# Side-chain requirements of a minibinder against ribosomal protein uL22

The binder covers a mostly helical surface of large ribosomal subunit protein uL22 from Myxococcota, where small and hydrophobic residues lie among charged ones. The starting design is a 68-residue minibinder that meets this surface mainly through its first two helices.

Target sequence: MEAIAKARFQRISVRKARIILDMVRGKNVALALDELRFTNKAAAPIVEKLLSSAVANFENKYQQADLDKLVISRAFADKAPDQHMRRWRPRAQGSASRIQKGMSHLTVVISDGAGEEV

Starting binder: PPSLRDVLTRVLREKLVMRAQGLIDDDDPGYQAAYRAAKAYFRRRYGDDPKKYLAQIDDEAARLARHQ

In silico complex, binder last:
């Protein structure tokens, strides 16, 4: 059994998103959520929200499933169009994009470990 | 690993404290996700009676936020 959650147009670079997604991939969802609470990175609250959404989606889809055994089976990010940073020009001539980074679409998939290999 | 119930409760409590402090509102995506996840876990265990659990967490968060 699987459930998916996506967060589109997040104001985080794909590189920074992937660091946190790599950290949680393959972990138990409860463990990952707890670790994210102590992770002082901009992508951590984004991934925390995603995992919370995925848990709710899983329960809605598979009522009476055992939520305590859920693991993060897939976690990835894609680059999103950067619509906000195309031509910001404060009164300084320097690039206005010096603090704005790209946007990302983040996806997580959680599973109850029903990967039946023998 | 920690209990999913305990972790979801901690996540929700943090969001409720932030809401009580005015840092987020009810439409905050993180708060909404945390609320839905906690409600889903409670419903799995006790059917469709999540109201008591959620009210308890809301009361705890309001008490904590009164000083913060």
């Amino acid at each position: 059994m699987e459930a998916i959650a996506k967060a589109r147009f997040q104001r985080i670079s794909v590189r920074k998103a992937r660091i946190i997604l790599d950290m949680v991939r393959g972990k138990n969802v409860a463990l990952a959520l707890d670790e994210l609470r102590f992770t002082n990175k901009a992508a951590a609250p984004i991934v925390e929200k995603l995992l919370s959404s995925a848990v709710a989606n899983f329960e809605n889809k598979y009522q009476q499933a055992d939520l305590d055994k859920l693991v993060i089976s897939r976690a990835f990010a894609d680059k999103a169009p950067d619509q906000h940073m195309r031509r910001w020009r404060p009164r300084a001539q320097g690039s206005a994009s010096r603090i704005q980074k790209g946007m990302s679409h983040l996806t997580v998939v959680i599973s109850d470990g029903a990967g039946e290999e023998v | 690993p920690p209990s999913l119930r305990d972790v979801l409760t901690r996540v929700l409590r943090e969001k409720l404290v932030m809401r009580a402090q005015g840092l987020i509102d009810d439409d905050d995506p993180g708060y909404q996700a945390a609320y839905r996840a906690a409600k889903a876990y409670f419903r799995r265990r006790y059917g469709d009676d999540p109201k008591k659990y959620l009210a308890q967490i809301d009361d705890e968060a309001a008490r904590l936020a009164r000083h913060q």

All structures and binding effects described here are computed, not measured. Every swap is made in the binder, and each candidate is compared with the parent, the best design so far.

## 1. p.Ala37His

Ala37, in helix 2, rests against the target's Ser52 and Val55. Histidine is predicted to impair binding severely. No reliable complex emerges, probably because a ring cannot fit where a methyl group meets the target's helix.

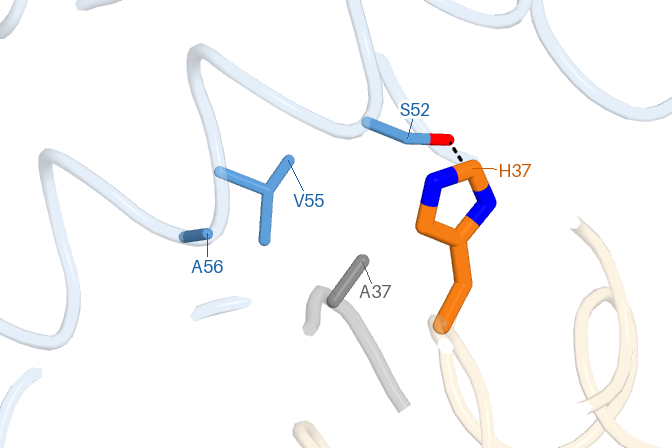
The p.Ala37His swap beside target Ser52, Val55 and Ala56, with the old side chain gray, the new one orange and target residues blue. Throughout, dashed lines are the polar contacts of just the one model drawn; the description keeps to bonds found in a majority of the models.

## 2. p.Arg44Glu

Arg44, in helix 2, lies against target Glu59 and hydrogen-bonds to the backbone of target Ala65. With glutamate, the modelled interaction gets weaker. The hydrogen bond disappears and a negative charge now adjoins Glu59, both plausible costs.

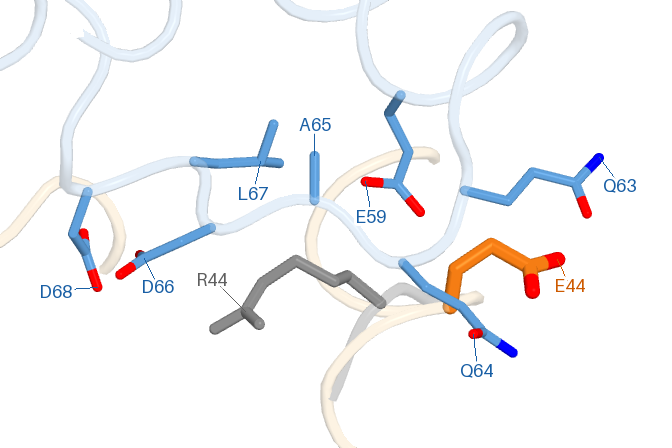
The p.Arg44Glu swap near target Glu59, Ala65 and Leu67.

## 3. p.Tyr41Lys

Tyr41, also in helix 2, contacts the target's Leu67 and hydrogen-bonds to its Asp68. Lysine is predicted to be highly damaging, leaving no credible binding mode. Although it could pair with an aspartate, it presumably cannot replace the ring's packing against leucine.

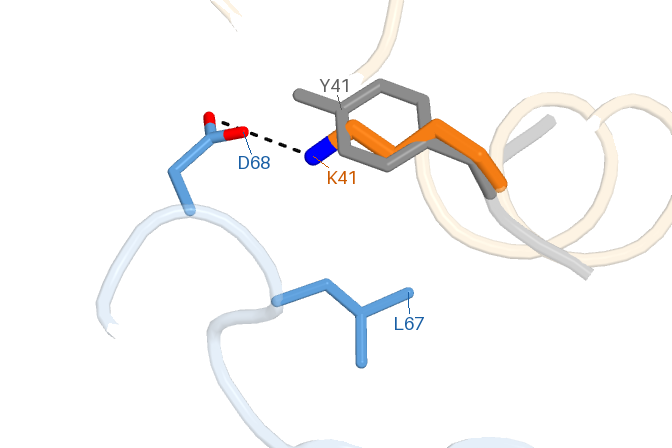
The p.Tyr41Lys swap beside target Leu67 and Asp68.

## 4. p.Arg5Val

Arg5, in helix 1, only grazes target Asp68. The swap is predicted to impair binding. Valine's contact is equally marginal, so the contacts offer little explanation, though it is uncharged and less suited to a helix.

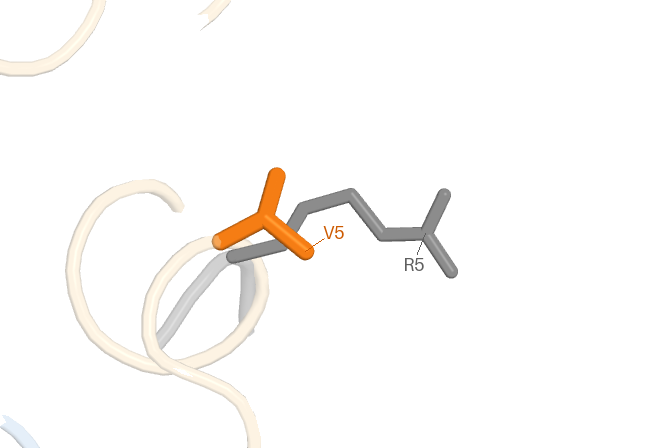
The p.Arg5Val swap, with no target residue close enough to draw.

## 5. p.Arg44Ser

Serine replaces the arginine that touches target Glu59 and bonds to the Ala65 backbone. This is predicted to improve binding, and the candidate becomes the parent. Ser44 keeps both contacts and adds one with target Leu67. A short hydrogen-bond donor may settle more closely against this region than a long, flexible one.

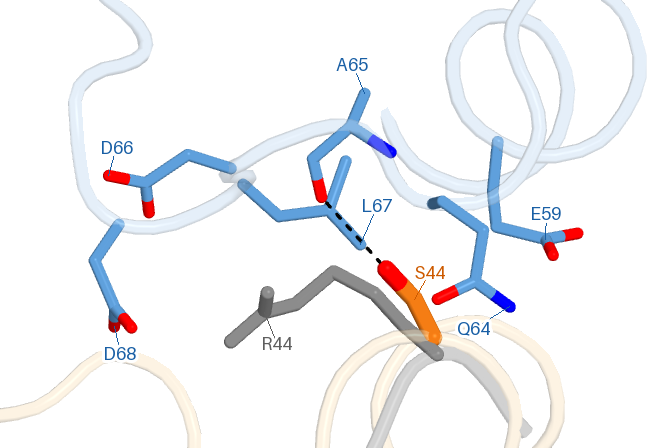
The p.Arg44Ser swap near target Glu59, Ala65 and Leu67.

## 6. p.Val7Lys and p.Tyr41Trp

Val7, in helix 1, sits against target Leu33 and Asp34, while Tyr41 engages target Leu67 and Asp68. Together the swaps are predicted to be very damaging, and the binder finds no convincing placement. Either a charge beside Leu33 or a larger ring without tyrosine's hydroxyl could be responsible.

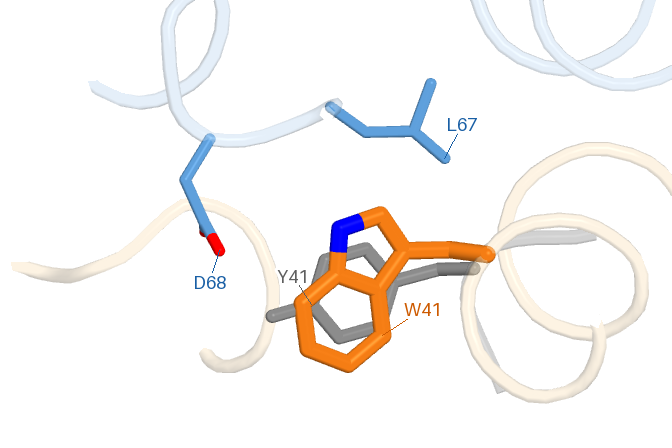
The p.Tyr41Trp swap, laid onto the parent's pose, beside target Leu67 and Asp68.

## 7. p.Ala40Asn

Ala40, in helix 2, fits against the target's Ala56 and Glu59. Asparagine is predicted to impair binding greatly. The complex becomes uncertain, suggesting that the helices approach too closely here for a larger, polar group.

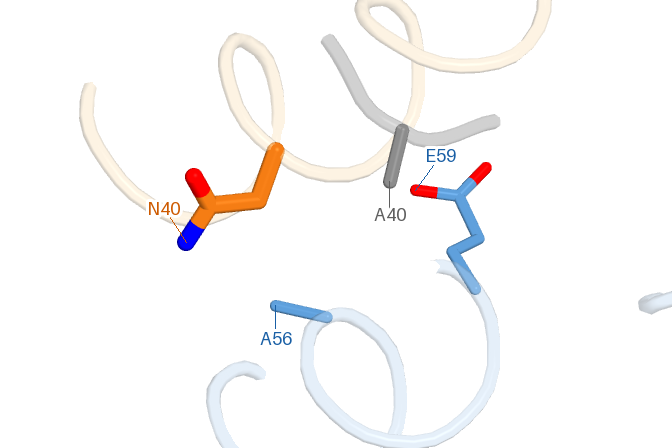
The p.Ala40Asn swap facing target Ala56 and Glu59.

## 8. p.Val11Ile

Val11, in helix 1, touches target Arg37 and Glu48. Isoleucine is predicted to be tolerated, with binding about unchanged, and the parent is retained. The extra carbon reaches target Leu33, and the binder's Glu14 no longer lies near the like-charged target Glu48. Neither change brings a clear gain here.

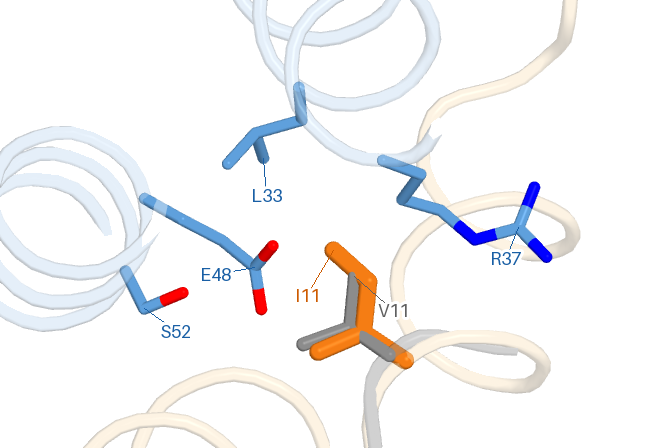
The p.Val11Ile swap among target Leu33, Arg37, Glu48 and Ser52.

## 9. p.Leu4Tyr and p.Arg36Thr

Leu4, in helix 1, nestles against target Ala30 and Leu67. Arg36, in helix 2, lies along target Ala56 and hydrogen-bonds to target Asn57. The pair is predicted to be severely damaging and yields no dependable complex. Tyrosine may crowd the hydrophobic patch, or threonine may fall short of Asn57.

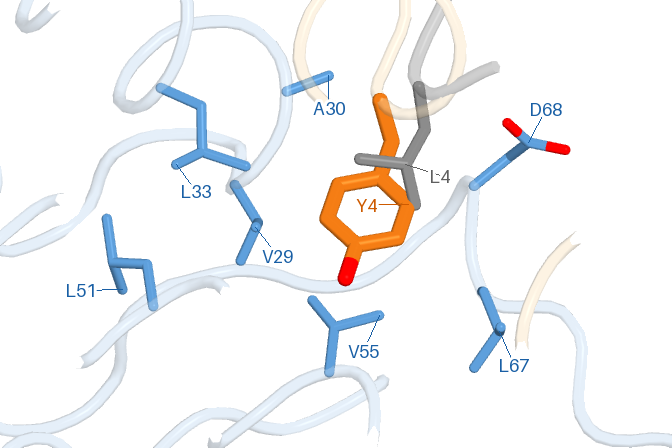
The p.Leu4Tyr swap, laid onto the parent's pose, near target Ala30, Leu33 and Leu67.

## 10. p.Ser3Lys and p.Ala33Trp

Ser3, in the opening loop, brushes target Ala30, and Ala33, in helix 2, meets target Lys49. These swaps are predicted to impair binding drastically, with no trustworthy arrangement of the two chains. Tryptophan's bulk is a likely cause, but neither swap is tested alone.

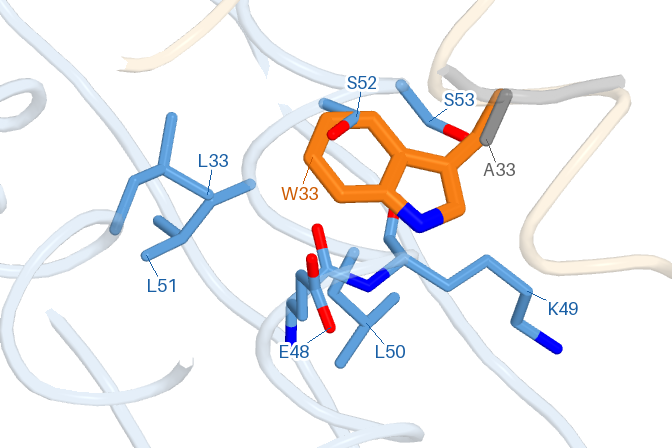
The p.Ala33Trp swap, laid onto the parent's pose, near target Glu48, Lys49 and Ser52.

## 11. p.Pro29Trp

Pro29, in helix 2, also contacts target Lys49. The modelled interaction gets weaker with tryptophan. The ring keeps that contact and reaches target Ala7, but the binder's Ser44 loses touch with target Glu59. Added bulk may shift the helix.

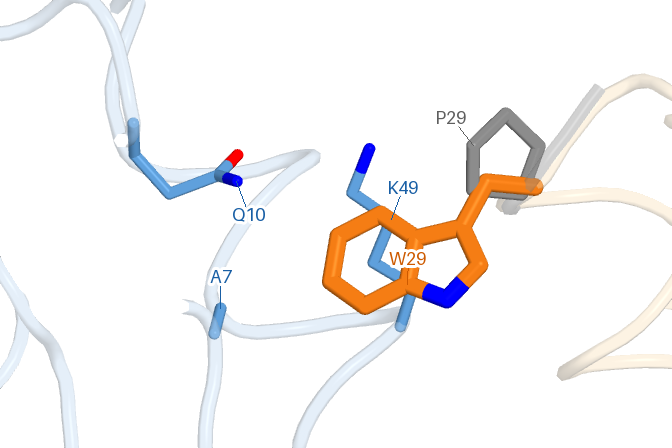
The p.Pro29Trp swap near target Ala7, Gln10 and Lys49.

## 12. p.Arg43Tyr

In the parent, Arg43 of helix 2 forms a salt bridge with target Glu59. Tyrosine is predicted to be damaging. It makes no stable contact with the target, so the missing charge pair probably accounts for the loss.

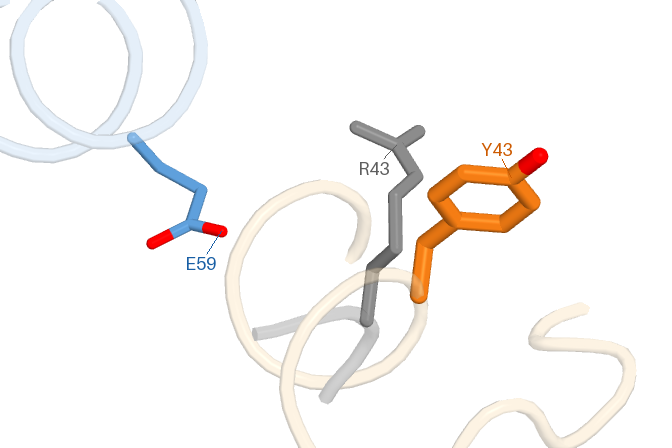
The p.Arg43Tyr swap beside target Glu59.

## 13. p.Pro1Gly and p.Val11Ile

The parent's N-terminal Pro1 has no persistent target contact, while Val11 touches target Arg37 and Glu48. The combination is predicted to be advantageous and becomes the parent. Ile11 again reaches target Leu33, and Gly1 makes no steady contact. Elsewhere, binder Glu14 is no longer close to target Glu48, and binder Ser44 loses its contact with target Glu59. Since isoleucine alone is neutral in candidate 8, glycine appears to contribute, alone or jointly, in a way the contacts do not explain.

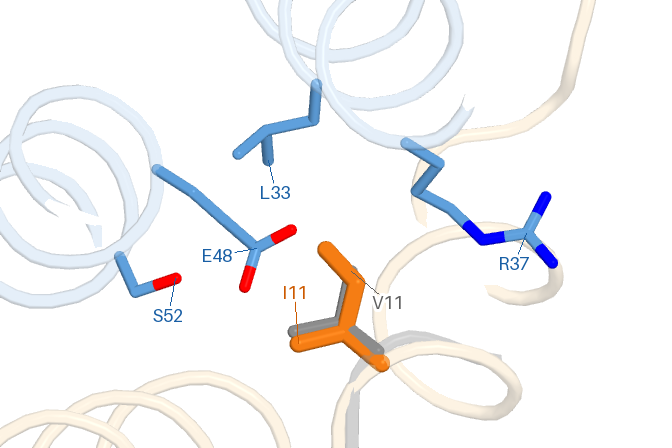
The p.Val11Ile swap with target Leu33, Arg37, Glu48 and Ser52.

## 14. p.Thr9Leu and p.Lys52Val

Neither Thr9, in helix 1, nor Lys52, in helix 3, consistently touches the target. Replacing both is predicted to impair binding. The new residues also stay clear of the interface, so any effect is presumably indirect.

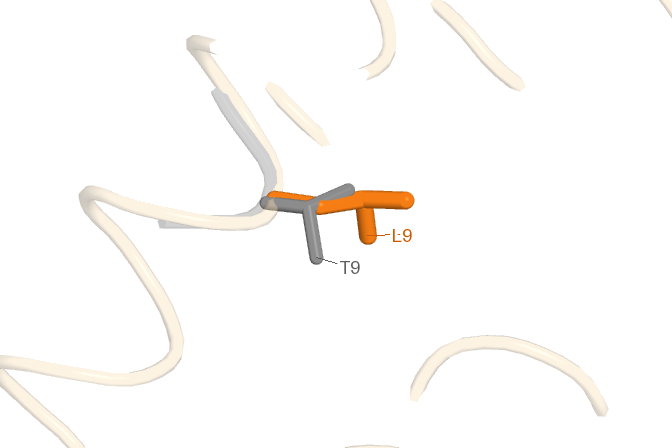
The p.Thr9Leu swap, with no target residue within drawing range.

## 15. p.Ser44Pro

Ser44 bonds to the backbone of target Ala65 and touches target Leu67. With proline, the modelled interaction gets weaker. Both contacts vanish, although the backbone of binder Leu4 gains a hydrogen bond to target Asp68. Proline cannot donate a hydrogen bond and may also distort helix 2.

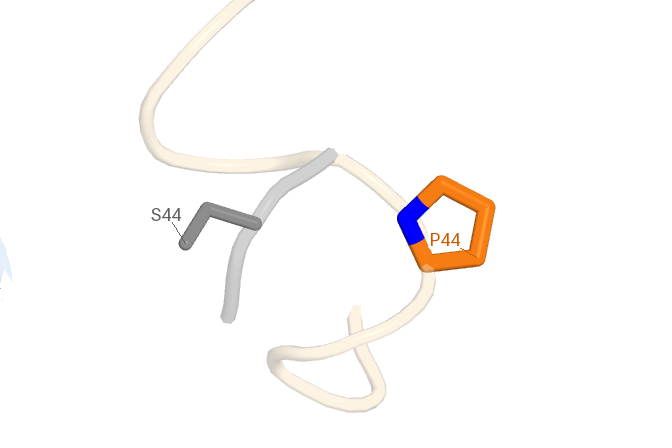
The p.Ser44Pro swap, with the parent laid onto the new pose and no target residue close enough to draw.

## 16. p.Val7Tyr and p.Arg10Asp

Val7 contacts target Leu33 and Asp34, while Arg10, in helix 1, lies against target Arg37 despite their shared charge. The pair is predicted to be highly damaging. Asp10 forms a salt bridge with Arg37, and Tyr7 touches Leu33 and Arg37 and hydrogen-bonds to target Glu48. However, binder Ile11 loses Leu33 and Glu48. The new polar bonds may come at the expense of close packing, though the two swaps cannot be separated.

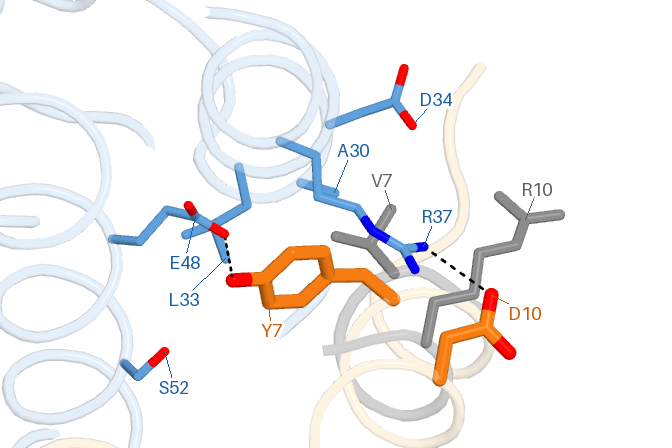
The p.Val7Tyr and p.Arg10Asp swaps near target Leu33, Asp34, Arg37 and Glu48.

## 17. p.Arg10Ala and p.Ala37Gln

Arg10 adjoins target Arg37, and the binder's Ala37 rests on target Ser52. Changing both is predicted to impair binding severely, leaving the binder's position unresolved. Crowding by glutamine would agree with the histidine result in candidate 1, but lost packing from Arg10 may also matter.

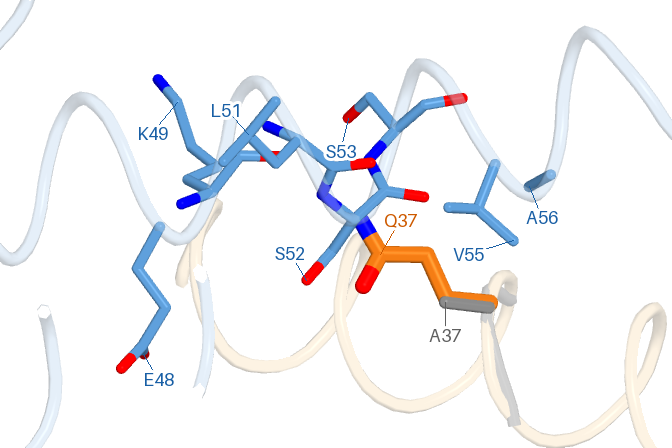
The p.Ala37Gln swap, laid onto the parent's pose, near target Ser52, Val55 and Ala56.

## 18. p.Arg45Lys and p.Ile57Met

Arg45, in helix 2, forms a salt bridge with target Asp68, whereas Ile57, in helix 3, has no lasting target contact. This candidate is predicted to impair binding. Lys45 preserves the bridge and Met57 remains off the interface, so the contacts leave the decline unexplained.

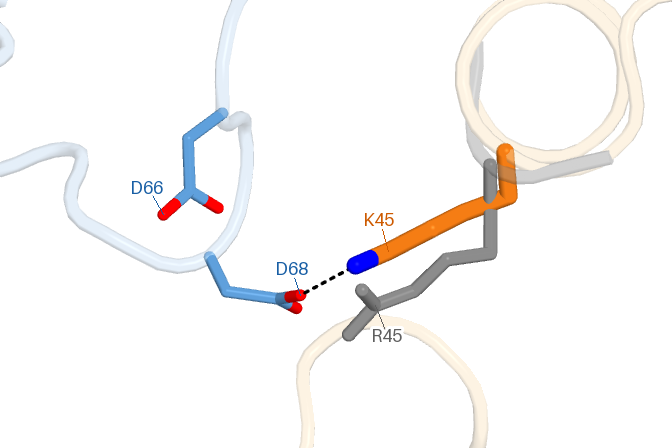
The p.Arg45Lys swap near target Asp66 and Asp68.

## What the target wants from a binder

The best design is candidate 13, which carries p.Pro1Gly, p.Val11Ile and p.Arg44Ser. Its complex is modelled with confidence, and its predicted binding is far better than that of the starting design.

Final binder: GPSLRDVLTRILREKLVMRAQGLIDDDDPGYQAAYRAAKAYFRSRYGDDPKKYLAQIDDEAARLARHQ

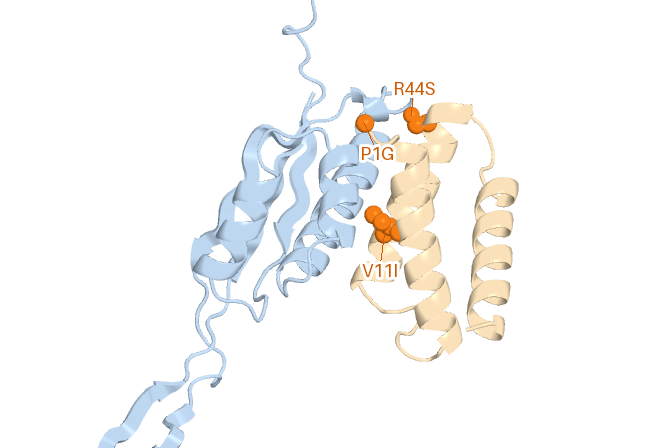
The final complex, with the target pale blue, the binder pale orange and side chains that differ from the start as orange spheres.

On helix 1, the predictions favor moderately sized aliphatic side chains: Leu4 against target Ala30 and Leu67, and Val7 and Ile11 around target Leu33. On helix 2, they favor alanine at positions 33, 37 and 40, facing the target's helix from Lys49 to Glu59. The evidence for keeping these small is most direct at 37 and 40, where single enlargements are tested.

Near the end of helix 2, the predictions favor Tyr41, which both packs against target Leu67 and bonds to Asp68, and a small hydrogen-bond donor, Ser44, at the target's Ala65 backbone. Basic residues complete the modelled interface: the binder's Lys15, Arg43 and Arg45 pair with target Glu48, Glu59 and Asp68 respectively, and its Arg36 hydrogen-bonds to target Asn57.

The predictions argue against bulk at the alanine positions or Pro29, lysine at 41, glutamate or proline at 44, and giving up the salt bridge at 43. They also caution against judging a swap by its new contacts alone, since an added salt bridge can accompany much weaker modelled binding, and residues away from the interface can still matter.